# Editing an antibody against a TusA-related sulfurtransferase

The target is a bacterial TusA-related sulfurtransferase: MSEVLEFDEQVDITDKVCPLTFVTAKVAIEELDDGQVLAIRMNDGEPVQNVPRSFKEDGHKILKLNDNEDGTYTLFVRKVEE

The starting antibody Fv, with its heavy (H:) and light (L:) chains each numbered sequentially: VH: EVQLVESGGGLVQPGGSLRLSCAASGFNYKKSTSHWVRQAPGKGLEWVAGIIPKLDEIYYADSVKGRFTISADTSKNTAYLQMNSLRAEDTAVYYCARSEDPVNLVLDYWGQGTLVTVSS VL: DIQMTQSPSSLSASVGDRVTITCRASQDIYDELAWYQQKPGKAPKLLISWASSLQSGVPSRFSGSGSGTDFTLTISSLQPEDFATYYCQQSFSDGITFGQGTKVEIK

The two are predicted to dock like this:
């Protein structure tokens, strides 16, 4: 398991469209404890740009964005509590 | 092999301007972050500016806000730092650096630097 | 701003010594910490990311540990090529901050 960023939960939003993409991922991260990491699989295009921005606006930390090389990406987000 | 080559440094008077370039080669440039980090003679590293194209975000250190502008031309794999209203304390070697990850801020590739000297 | 404070500012050591450098963040940065090595006249080189993950091609005598606010870089057996300045860097905030550096010199 070298070079793989560790995560605590995962969600796949490739079957969602805006606004359900971010909403689904937000529900998932809200269930995590401070410092835990959510892995989010999403389609290329609008989700890849908008979901990271929305998480930053909510005060969470974007860690990494992996290209899965199949038209999807995996975003890693750290839950940051205020 | 991955290379980052800075150019555009030189001697300039206070109040003057310079434009630095960072040409990237040896990789499939699509998704990265690009950063400028400077080092004054005999001093430590100071981050200056960063651009995160995937998120449409640009960030500056407080010491350069309003004077410096970072930009990137992804079709040329080149980043730029426009430096205006230069001051003596801006004298440093300027490195460009990047991360292959489109959102990460860890700098795994660095250029060799270009010297900017701001002096009367 | 997240301030990064390294200790010591400089140290002298002999080949074969175990060297420990510390880095303290002014707030919790989880494990979002990197270590760099810089030799005179050269650009910095990434050694460690995520507090403890060794970059490819970096000798195994280098290791990193810590989380939260206190981090450590260890060189288990110092080699001649390890005489350099070492910097920590936080990657948690939108702006990058480096420690002031630790110079490792030959004794």
């Amino acid at each position: 398991m070298s070079e793989v960023l560790e995560f605590d939960e995962q969600v796949d939003i490739t079957d969602k469209v805006c606004p359900l993409t971010f909403v689904t991922a937000k529900v998932a991260i809200e269930e995590l404890d401070d410092g835990q990491v959510l892995a989010i699989r999403m389609n290329d295009g609008e989700p890849v740009q908008n979901v990271p921005r929305s998480f930053k606006e909510d005060g969470h930390k974007i860690l990494k964005l992996n290209d899965n090389e199949d038209g999807t990406y995996t975003l890693f987000v750290r839950k940051v509590e205020e | 092999e991955v290379q980052l080559v800075e150019s555009g440094g030189g001697l300039v008077q206070p109040g003057g301007s310079l434009r630095l370039s960072c040409a990237a080669s040896g990789f499939n440039y699509k998704k990265s972050t690009s950063h400028w980090v400077r080092q004054a003679p005999g001093k430590g590293l100071e981050w200056v500016a960063g651009i995160i194209p995937k998120l449409d975000e640009i960030y500056y250190a407080d010491s350069v806000k309003g004077r410096f502008t970072i930009s990137a031309d992804t079709s040329k794999n080149t980043a730029y730092l426009q430096m205006n209203s230069l001051r003596a304390e801006d004298t440093a070697v300027y490195y460009c650096a990047r991360s292959e990850d489109p959102v990460n801020l860890v700098l795994d590739y660095w250029g060799q630097g270009t010297l900017v000297t701001v002096s009367s | 701003d997240i301030q990064m404070t390294q200790s010591p500012s400089s140290l002298s050591a002999s080949v074969g010594d175990r060297v420990t450098i510390t880095c303290r963040a002014s707030q919790d940065i989880y494990d979002e910490l990197a270590w760099y090595q810089q030799k005179p006249g050269k650009a910095p080189k990434l050694l460690i990311s995520w507090a403890s993950s060794l970059q490819s091609g970096v000798p195994s005598r280098f290791s990193g540990s810590g989380s939260g606010t206190d981090f450590t870089l260890t060189i288990s057996s110092l080699q001649p090529e390890d005489f350099a300045t070492y910097y920590c860097q936080q990657s948690f905030s939108d702006g990058i901050t480096f420690g002031q550096g630790t110079k490792v010199e030959i004794k």

Every structure and effect here comes from comparing computer predictions of the interface, and none has been measured.

1. If we make H:Y59L/L:Y30H/L:D31T, do we lose predicted affinity? Yes, it falls. L:Y30 hydrogen-bonds to target D34 and rests against D34, G35 and R78, whereas histidine keeps only R78 (unprefixed residues are always the target's). The salt bridge from L:D31 to R78 and the hydrogen bond from H:Y59 to K56 also disappear. Any of these losses could matter, and the starting sequence remains the working design.

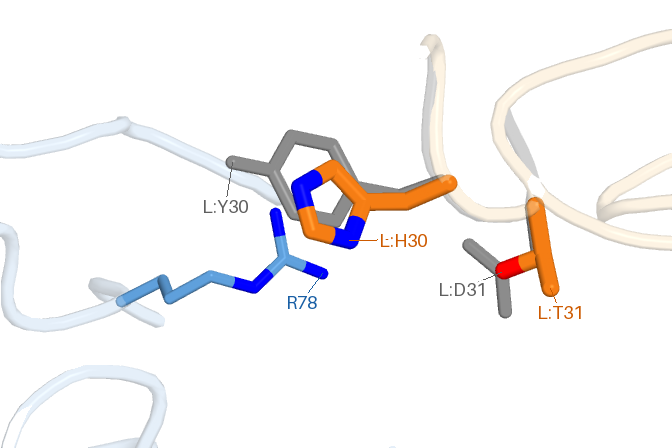
L:Y30H/L:D31T near target R78, with the old binder laid onto the new pose, old side chains in gray, new ones in orange and target residues in blue. Here and below, any dashes link polar atoms that lie close in one sampled model; the text counts only contacts that most of the models share.

2. Does H:L55Y/H:E57Y/L:D94G improve predicted binding, or is it a liability? It's a serious liability. In the working design, H:L55 sits against P52, while H:E57 and L:D94 both form salt bridges with K56. The mutant cannot be placed reliably on the target. Removing both acidic partners of one lysine is a plausible cause, though the bulky tyrosines may contribute.

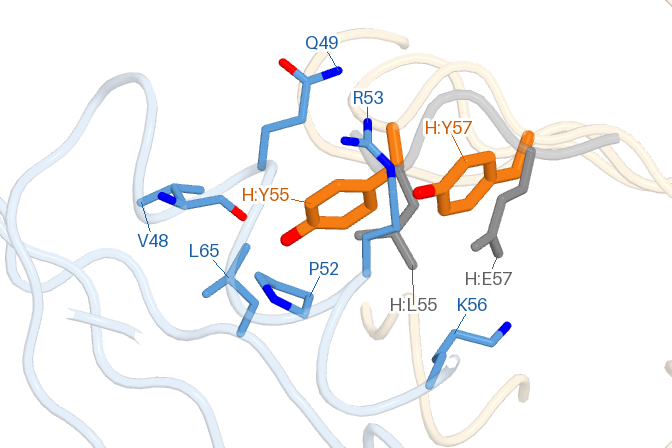
H:L55Y/H:E57Y laid onto the earlier pose, beside target V48, Q49, P52, R53, K56 and L65.

3. Would H:N104F/L:Y30I/L:D94E disrupt modelled binding to the target? Yes, severely. The edits replace an asparagine bonded to the L63 backbone, the tyrosine lying over D34, G35 and R78, and an aspartate paired with K56. No dependable arrangement emerges for the mutant, so we cannot read its contacts or divide the blame.

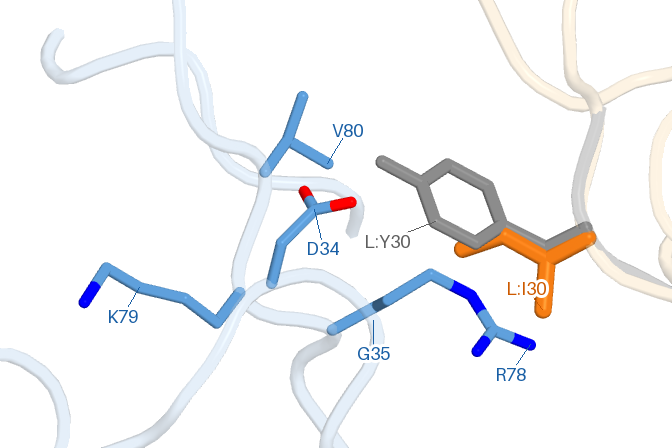
L:Y30I laid onto the earlier pose, with target D34, G35, R78, K79 and V80.

4. Does H:E100D/L:S91D/L:G95P impair this antibody's predicted binding? Yes, it is impaired. The contacts don't explain why: H:100 and L:95 have no stable partner before or after, and L:91 keeps its backbone hydrogen bond to K61. Proline or the added charge might unsettle the light chain's CDR3 loop.

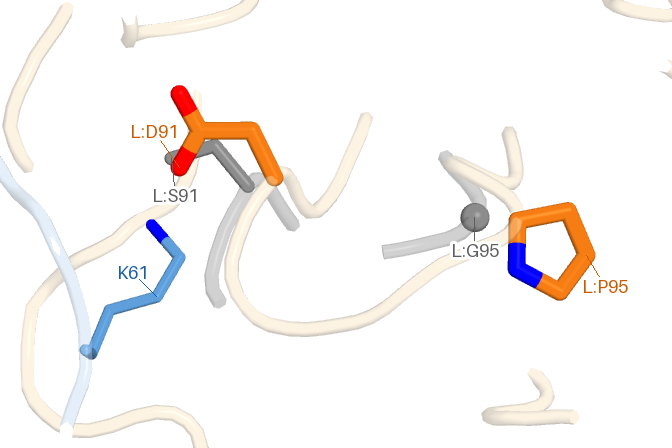
L:S91D/L:G95P with target K61.

5. If we make H:D101H, do we lose affinity in the prediction? Yes, it falls sharply. This CDR-H3 aspartate forms a salt bridge with K64 and a hydrogen bond to the L65 backbone. Histidine still touches K64 and hydrogen-bonds to it, but gives up both of those links, and H:N104 lets go of the L63 backbone. A compact, negatively charged side chain seems better suited to serving lysine and backbone together.

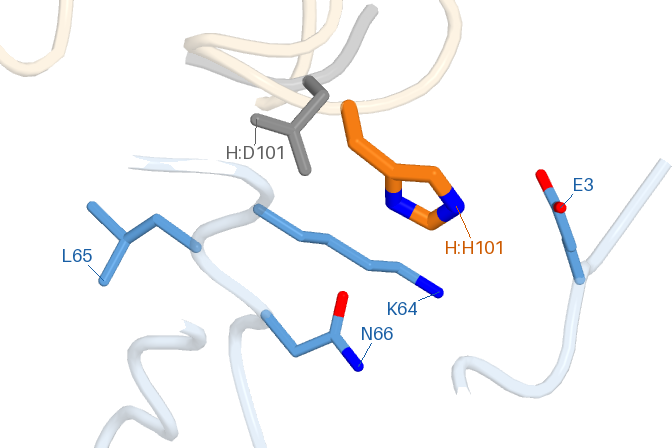
H:D101H with target E3, K64, L65 and N66.

6. Does H:P102R improve computed binding, or is it a liability? It's a liability. Arginine trades proline's packing against L65 for a salt bridge with D67. Meanwhile, its CDR-H3 neighbours H:D101 and H:N104 lose their hydrogen bonds to the target backbone. The new charge pair apparently cannot make up for a poorer fit along this strand.

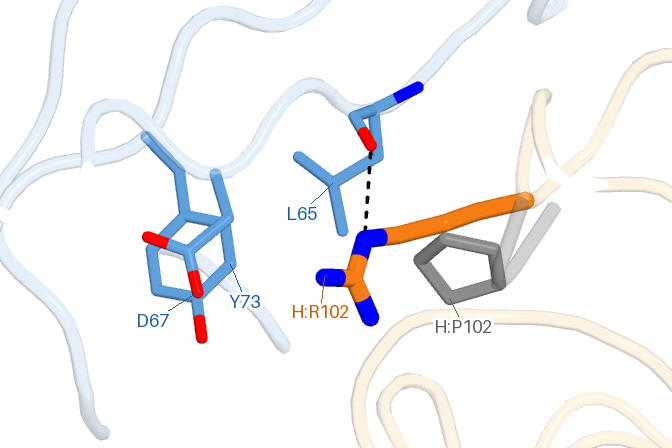
H:P102R with target L65, D67 and Y73.

7. Would L:F92W disrupt binding to the target? Yes, predicted binding is badly disrupted. Like phenylalanine, tryptophan at this CDR-L3 position lies against K61 and V80, and it even adds a backbone hydrogen bond to K61. However, L:Y30 loses its packing against D34 and G35, and H:N104 its bond to L63. The larger ring may nudge other parts of the interface out of place.

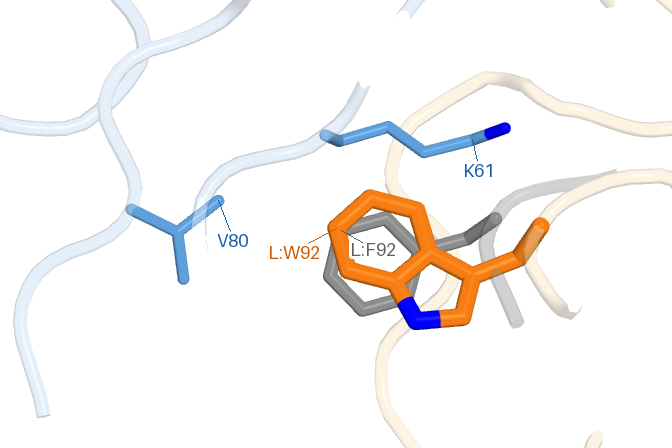
L:F92W with target K61 and V80.

8. Does H:Y59N impair binding? No, predicted binding is left about the same. The CDR-H2 tyrosine hydrogen-bonds to K56, while the shorter asparagine finds no lasting partner. That bond seems dispensable, perhaps because K56 already has two acidic partners. With nothing gained, the working design keeps its tyrosine.

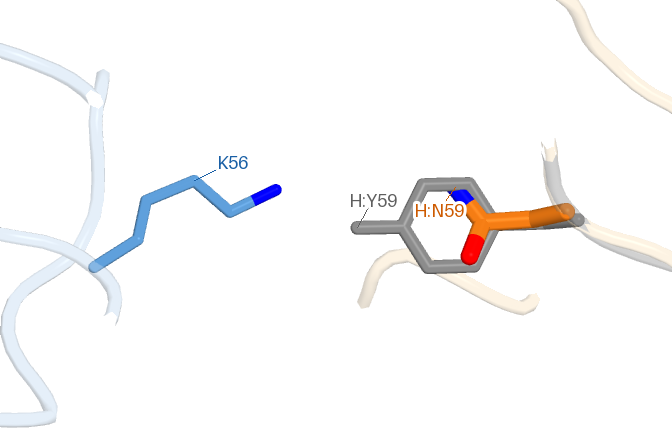
H:Y59N with target K56.

9. If we make L:Y30M/L:D31E/L:F92V, do we lose modelled affinity? Yes, a great deal. Methionine touches L63 and R78 but abandons D34 and G35. Valine only grazes K61, where phenylalanine covered both K61 and V80. Glutamate fails to keep L:D31's salt bridge with R78, and L:E32 loses its own bridge to that arginine. Preserving a charge does not guarantee preserving its pairing.

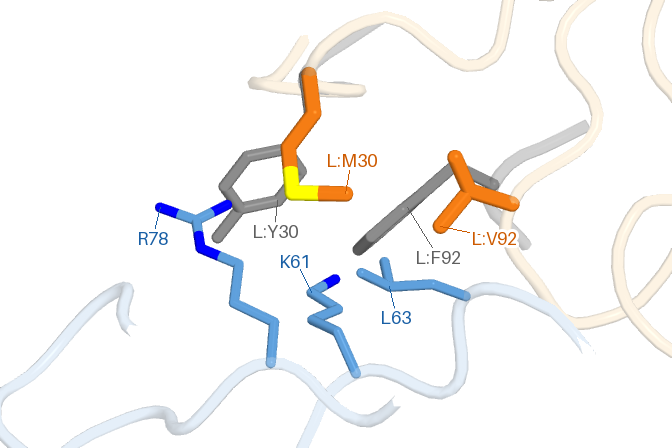
L:Y30M/L:F92V with target K61, L63 and R78, the old binder laid onto the new pose.

10. Does H:N104G improve predicted binding, or is it a liability? It improves it, and the edit joins the working design. Asparagine hydrogen-bonds to the L63 backbone, whereas glycine makes no consistent contact, so the contacts don't account for the gain. Glycine may let CDR-H3 settle with less strain. The result also suggests that losing this bond was not, in itself, what hurt earlier mutants.

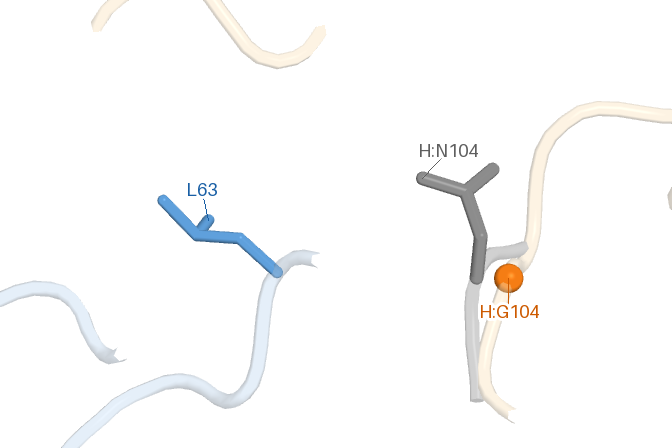
H:N104G with target L63.

11. Would L:Y30L disrupt computed binding? Yes, drastically. In the working design, this CDR-L1 tyrosine hydrogen-bonds to D34 and spreads across D34, G35, R78 and V80. With leucine, the antibody's position on the target becomes uncertain. Since this is a lone edit, it suggests that hydrophobicity is not enough here, and that the flat ring, its hydroxyl or both are needed.

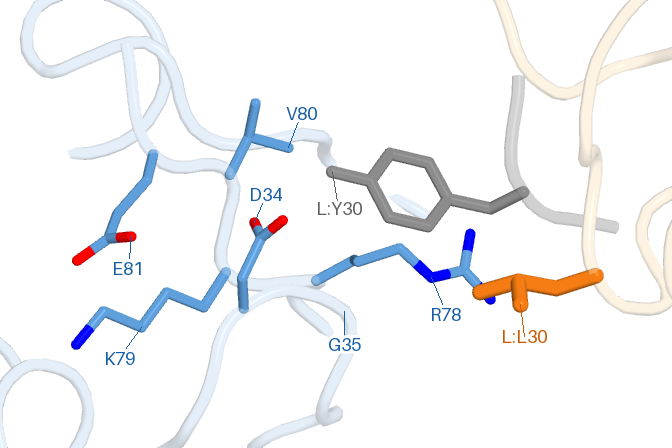
L:Y30L with target D34, G35 and R78 through E81.

12. Does H:Y59Q impair binding to the target? No, modelled binding is left essentially intact. Glutamine is longer than the asparagine tried earlier, yet it too drops tyrosine's hydrogen bond to K56 without forming another. Again that bond appears to add little, and the edit is not carried forward.

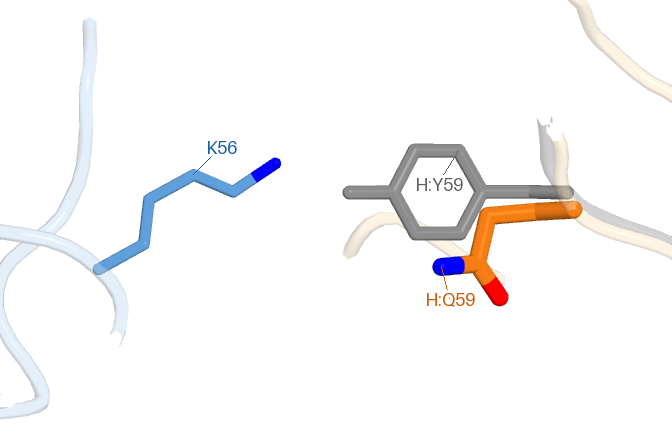
H:Y59Q with target K56.

13. If we make H:I52Y/L:E32Q/L:D94Q, do we lose predicted affinity? Yes, it falls steeply. The glutamines neutralize two acids: L:E32, which bridges K61 and R78, and L:D94, which pairs with K56. Tyrosine adds bulk where H:I52 only brushes K56. The mutant has no trustworthy placement, so lost charge pairing is a reasonable but unconfirmed explanation.

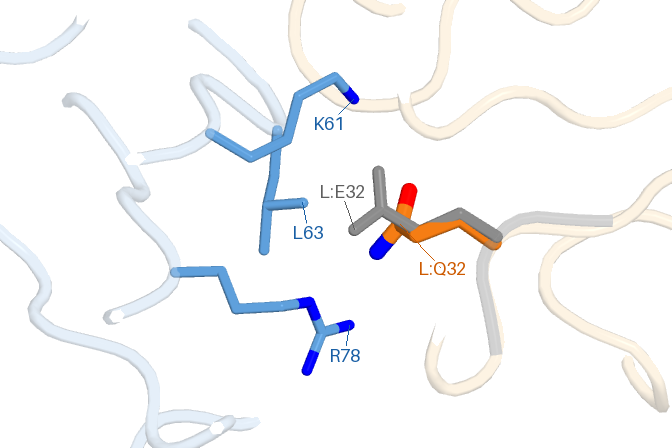
L:E32Q laid onto the earlier pose, with target K61, L63 and R78.

14. Does H:D56G/H:P102I/L:S91T improve modelled binding, or is it a liability? Neither; it's roughly neutral. Isoleucine keeps proline's contact with L65 and adds Y73, while H:L55 picks up V48. Threonine preserves the backbone bond from L:91 to K61. H:D56 has no regular partner in the current working design, and neither does its replacement. The extra packing brings no clear net benefit, and these edits are left behind.

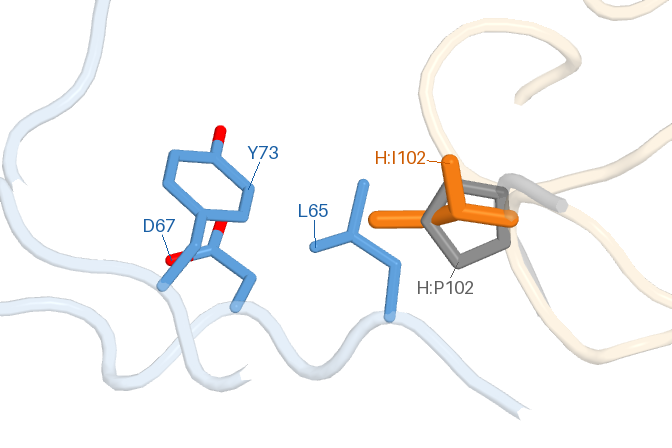
H:P102I with target L65, D67 and Y73.

15. Would H:P102M/L:S91T/L:G95I disrupt binding? No, it enhances predicted binding, and all three edits enter the working design. Where proline touches only L65, the long, flexible methionine lies along L65, N66, D67 and Y73. L:T91 keeps the backbone bond to K61, and L:95 still has no persistent contact. Methionine's broader packing is the most visible explanation, but no mutant separates it from the light-chain edits.

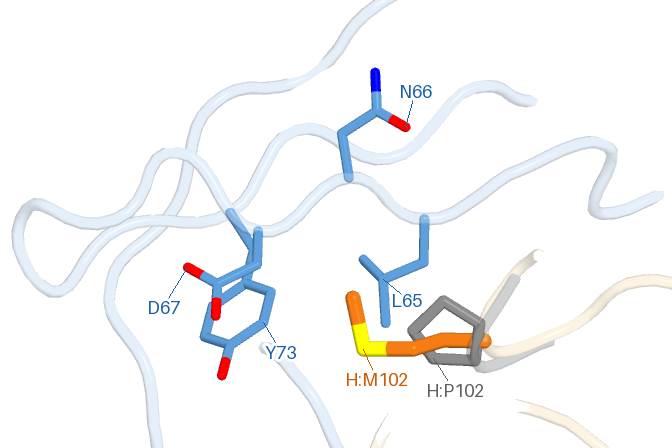
H:P102M with target L65, N66, D67 and Y73.

16. Does L:Y30W/L:E32G/L:S53N impair computed binding? Yes, it is impaired. Tryptophan still covers G35, R78 and V80 but loses tyrosine's hold on D34. Glycine removes the salt bridges to K61 and R78, while L:53 engages nothing in either form. L:F92 gains a backbone bond to K61 and L:D28 no longer sits near the like-charged D34, but the lost polar contacts probably outweigh both changes.

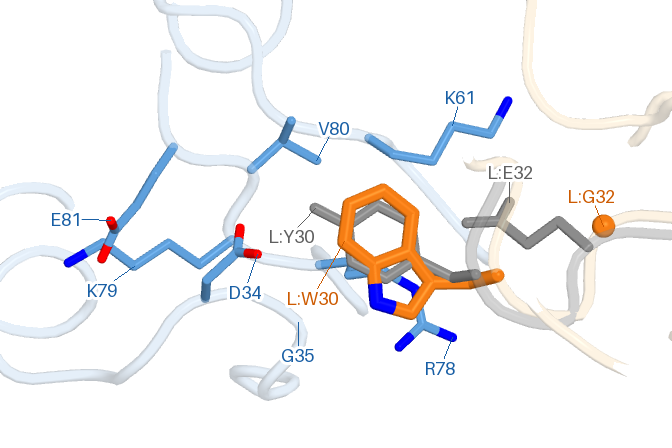
L:Y30W/L:E32G with target D34, G35, K61 and R78 through E81.

17. If we make H:E100Y, do we lose affinity? No, predicted affinity is more or less kept. This CDR-H3 glutamate has no stable target partner, and tyrosine merely skims M1 at the target's N-terminus. So faint a touch would be expected to add little, and the working design stays as it is.

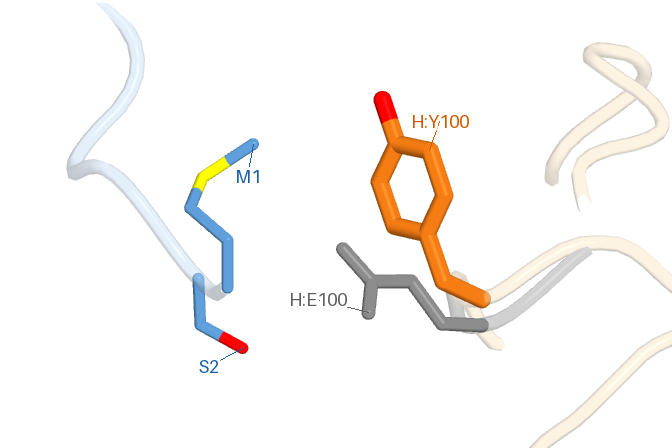
H:E100Y with target M1 and S2.

18. Does L:Y30G improve predicted binding, or is it a liability? It's a major liability. Removing the side chain erases the hydrogen bond to D34 and the packing across D34, G35, R78 and V80. Farther away, H:K54 loses its backbone bond to Q49 and L:W50 leaves target L5. New contacts from L:E32 and L:F92 to K61 do not compensate, which suggests that the tyrosine helps seat the whole antibody.

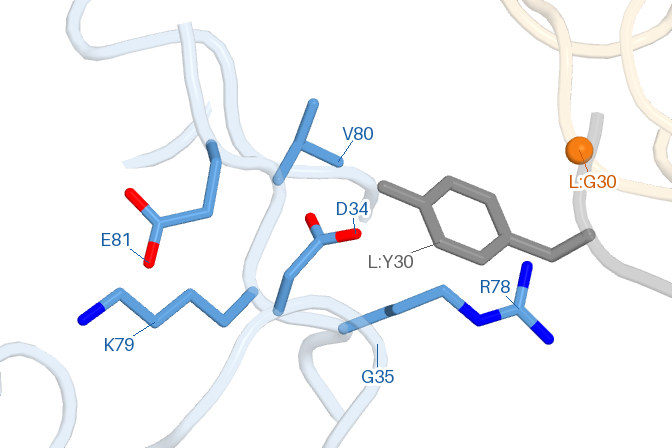
L:Y30G with target D34, G35 and R78 through E81.

The best design overall carries H:P102M/H:N104G/L:S91T/L:G95I. It is predicted to bind better than the start, and its interface is modelled with confidence.

Its sequence: VH: EVQLVESGGGLVQPGGSLRLSCAASGFNYKKSTSHWVRQAPGKGLEWVAGIIPKLDEIYYADSVKGRFTISADTSKNTAYLQMNSLRAEDTAVYYCARSEDMVGLVLDYWGQGTLVTVSS VL: DIQMTQSPSSLSASVGDRVTITCRASQDIYDELAWYQQKPGKAPKLLISWASSLQSGVPSRFSGSGSGTDFTLTISSLQPEDFATYYCQQTFSDIITFGQGTKVEIK

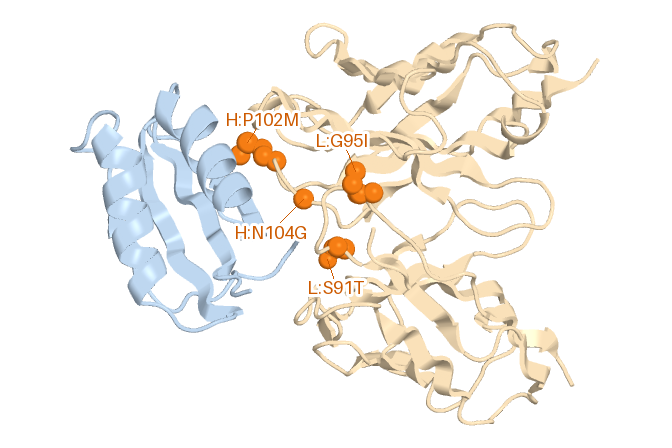
The final complex, with the target in pale blue, the binder in pale orange and side chains that differ from the start as orange spheres.

So what does this target want from a binder? On the light chain, the predictions favor tyrosine at L:30, offering a hydrogen bond to D34 and a broad surface to G35, R78 and V80. Every mutant that replaces it fares worse, including two single edits. They also favor phenylalanine at L:92, against K61 and V80. Acids at L:31, L:32, L:94 and H:57 complement the target's R78, K61 and K56 and look worth keeping, although they are only ever edited alongside other positions.

Along the target strand around K64 and L65, the predictions favor aspartate at H:101, a nonpolar side chain at H:102 (methionine in the best design) and glycine at H:104. H:V103, H:K54, H:L55 and L:W50 supply further packing, though none is tested alone. H:59 and H:100 appear to leave room for variation.

The edits to avoid, on these predictions, are those that strip the ring from L:30, enlarge L:92 to tryptophan, put histidine at H:101 or arginine at H:102, or remove the acids paired with the target's basic residues. A new hydrogen bond or salt bridge is a poor bargain if it displaces the contacts around it.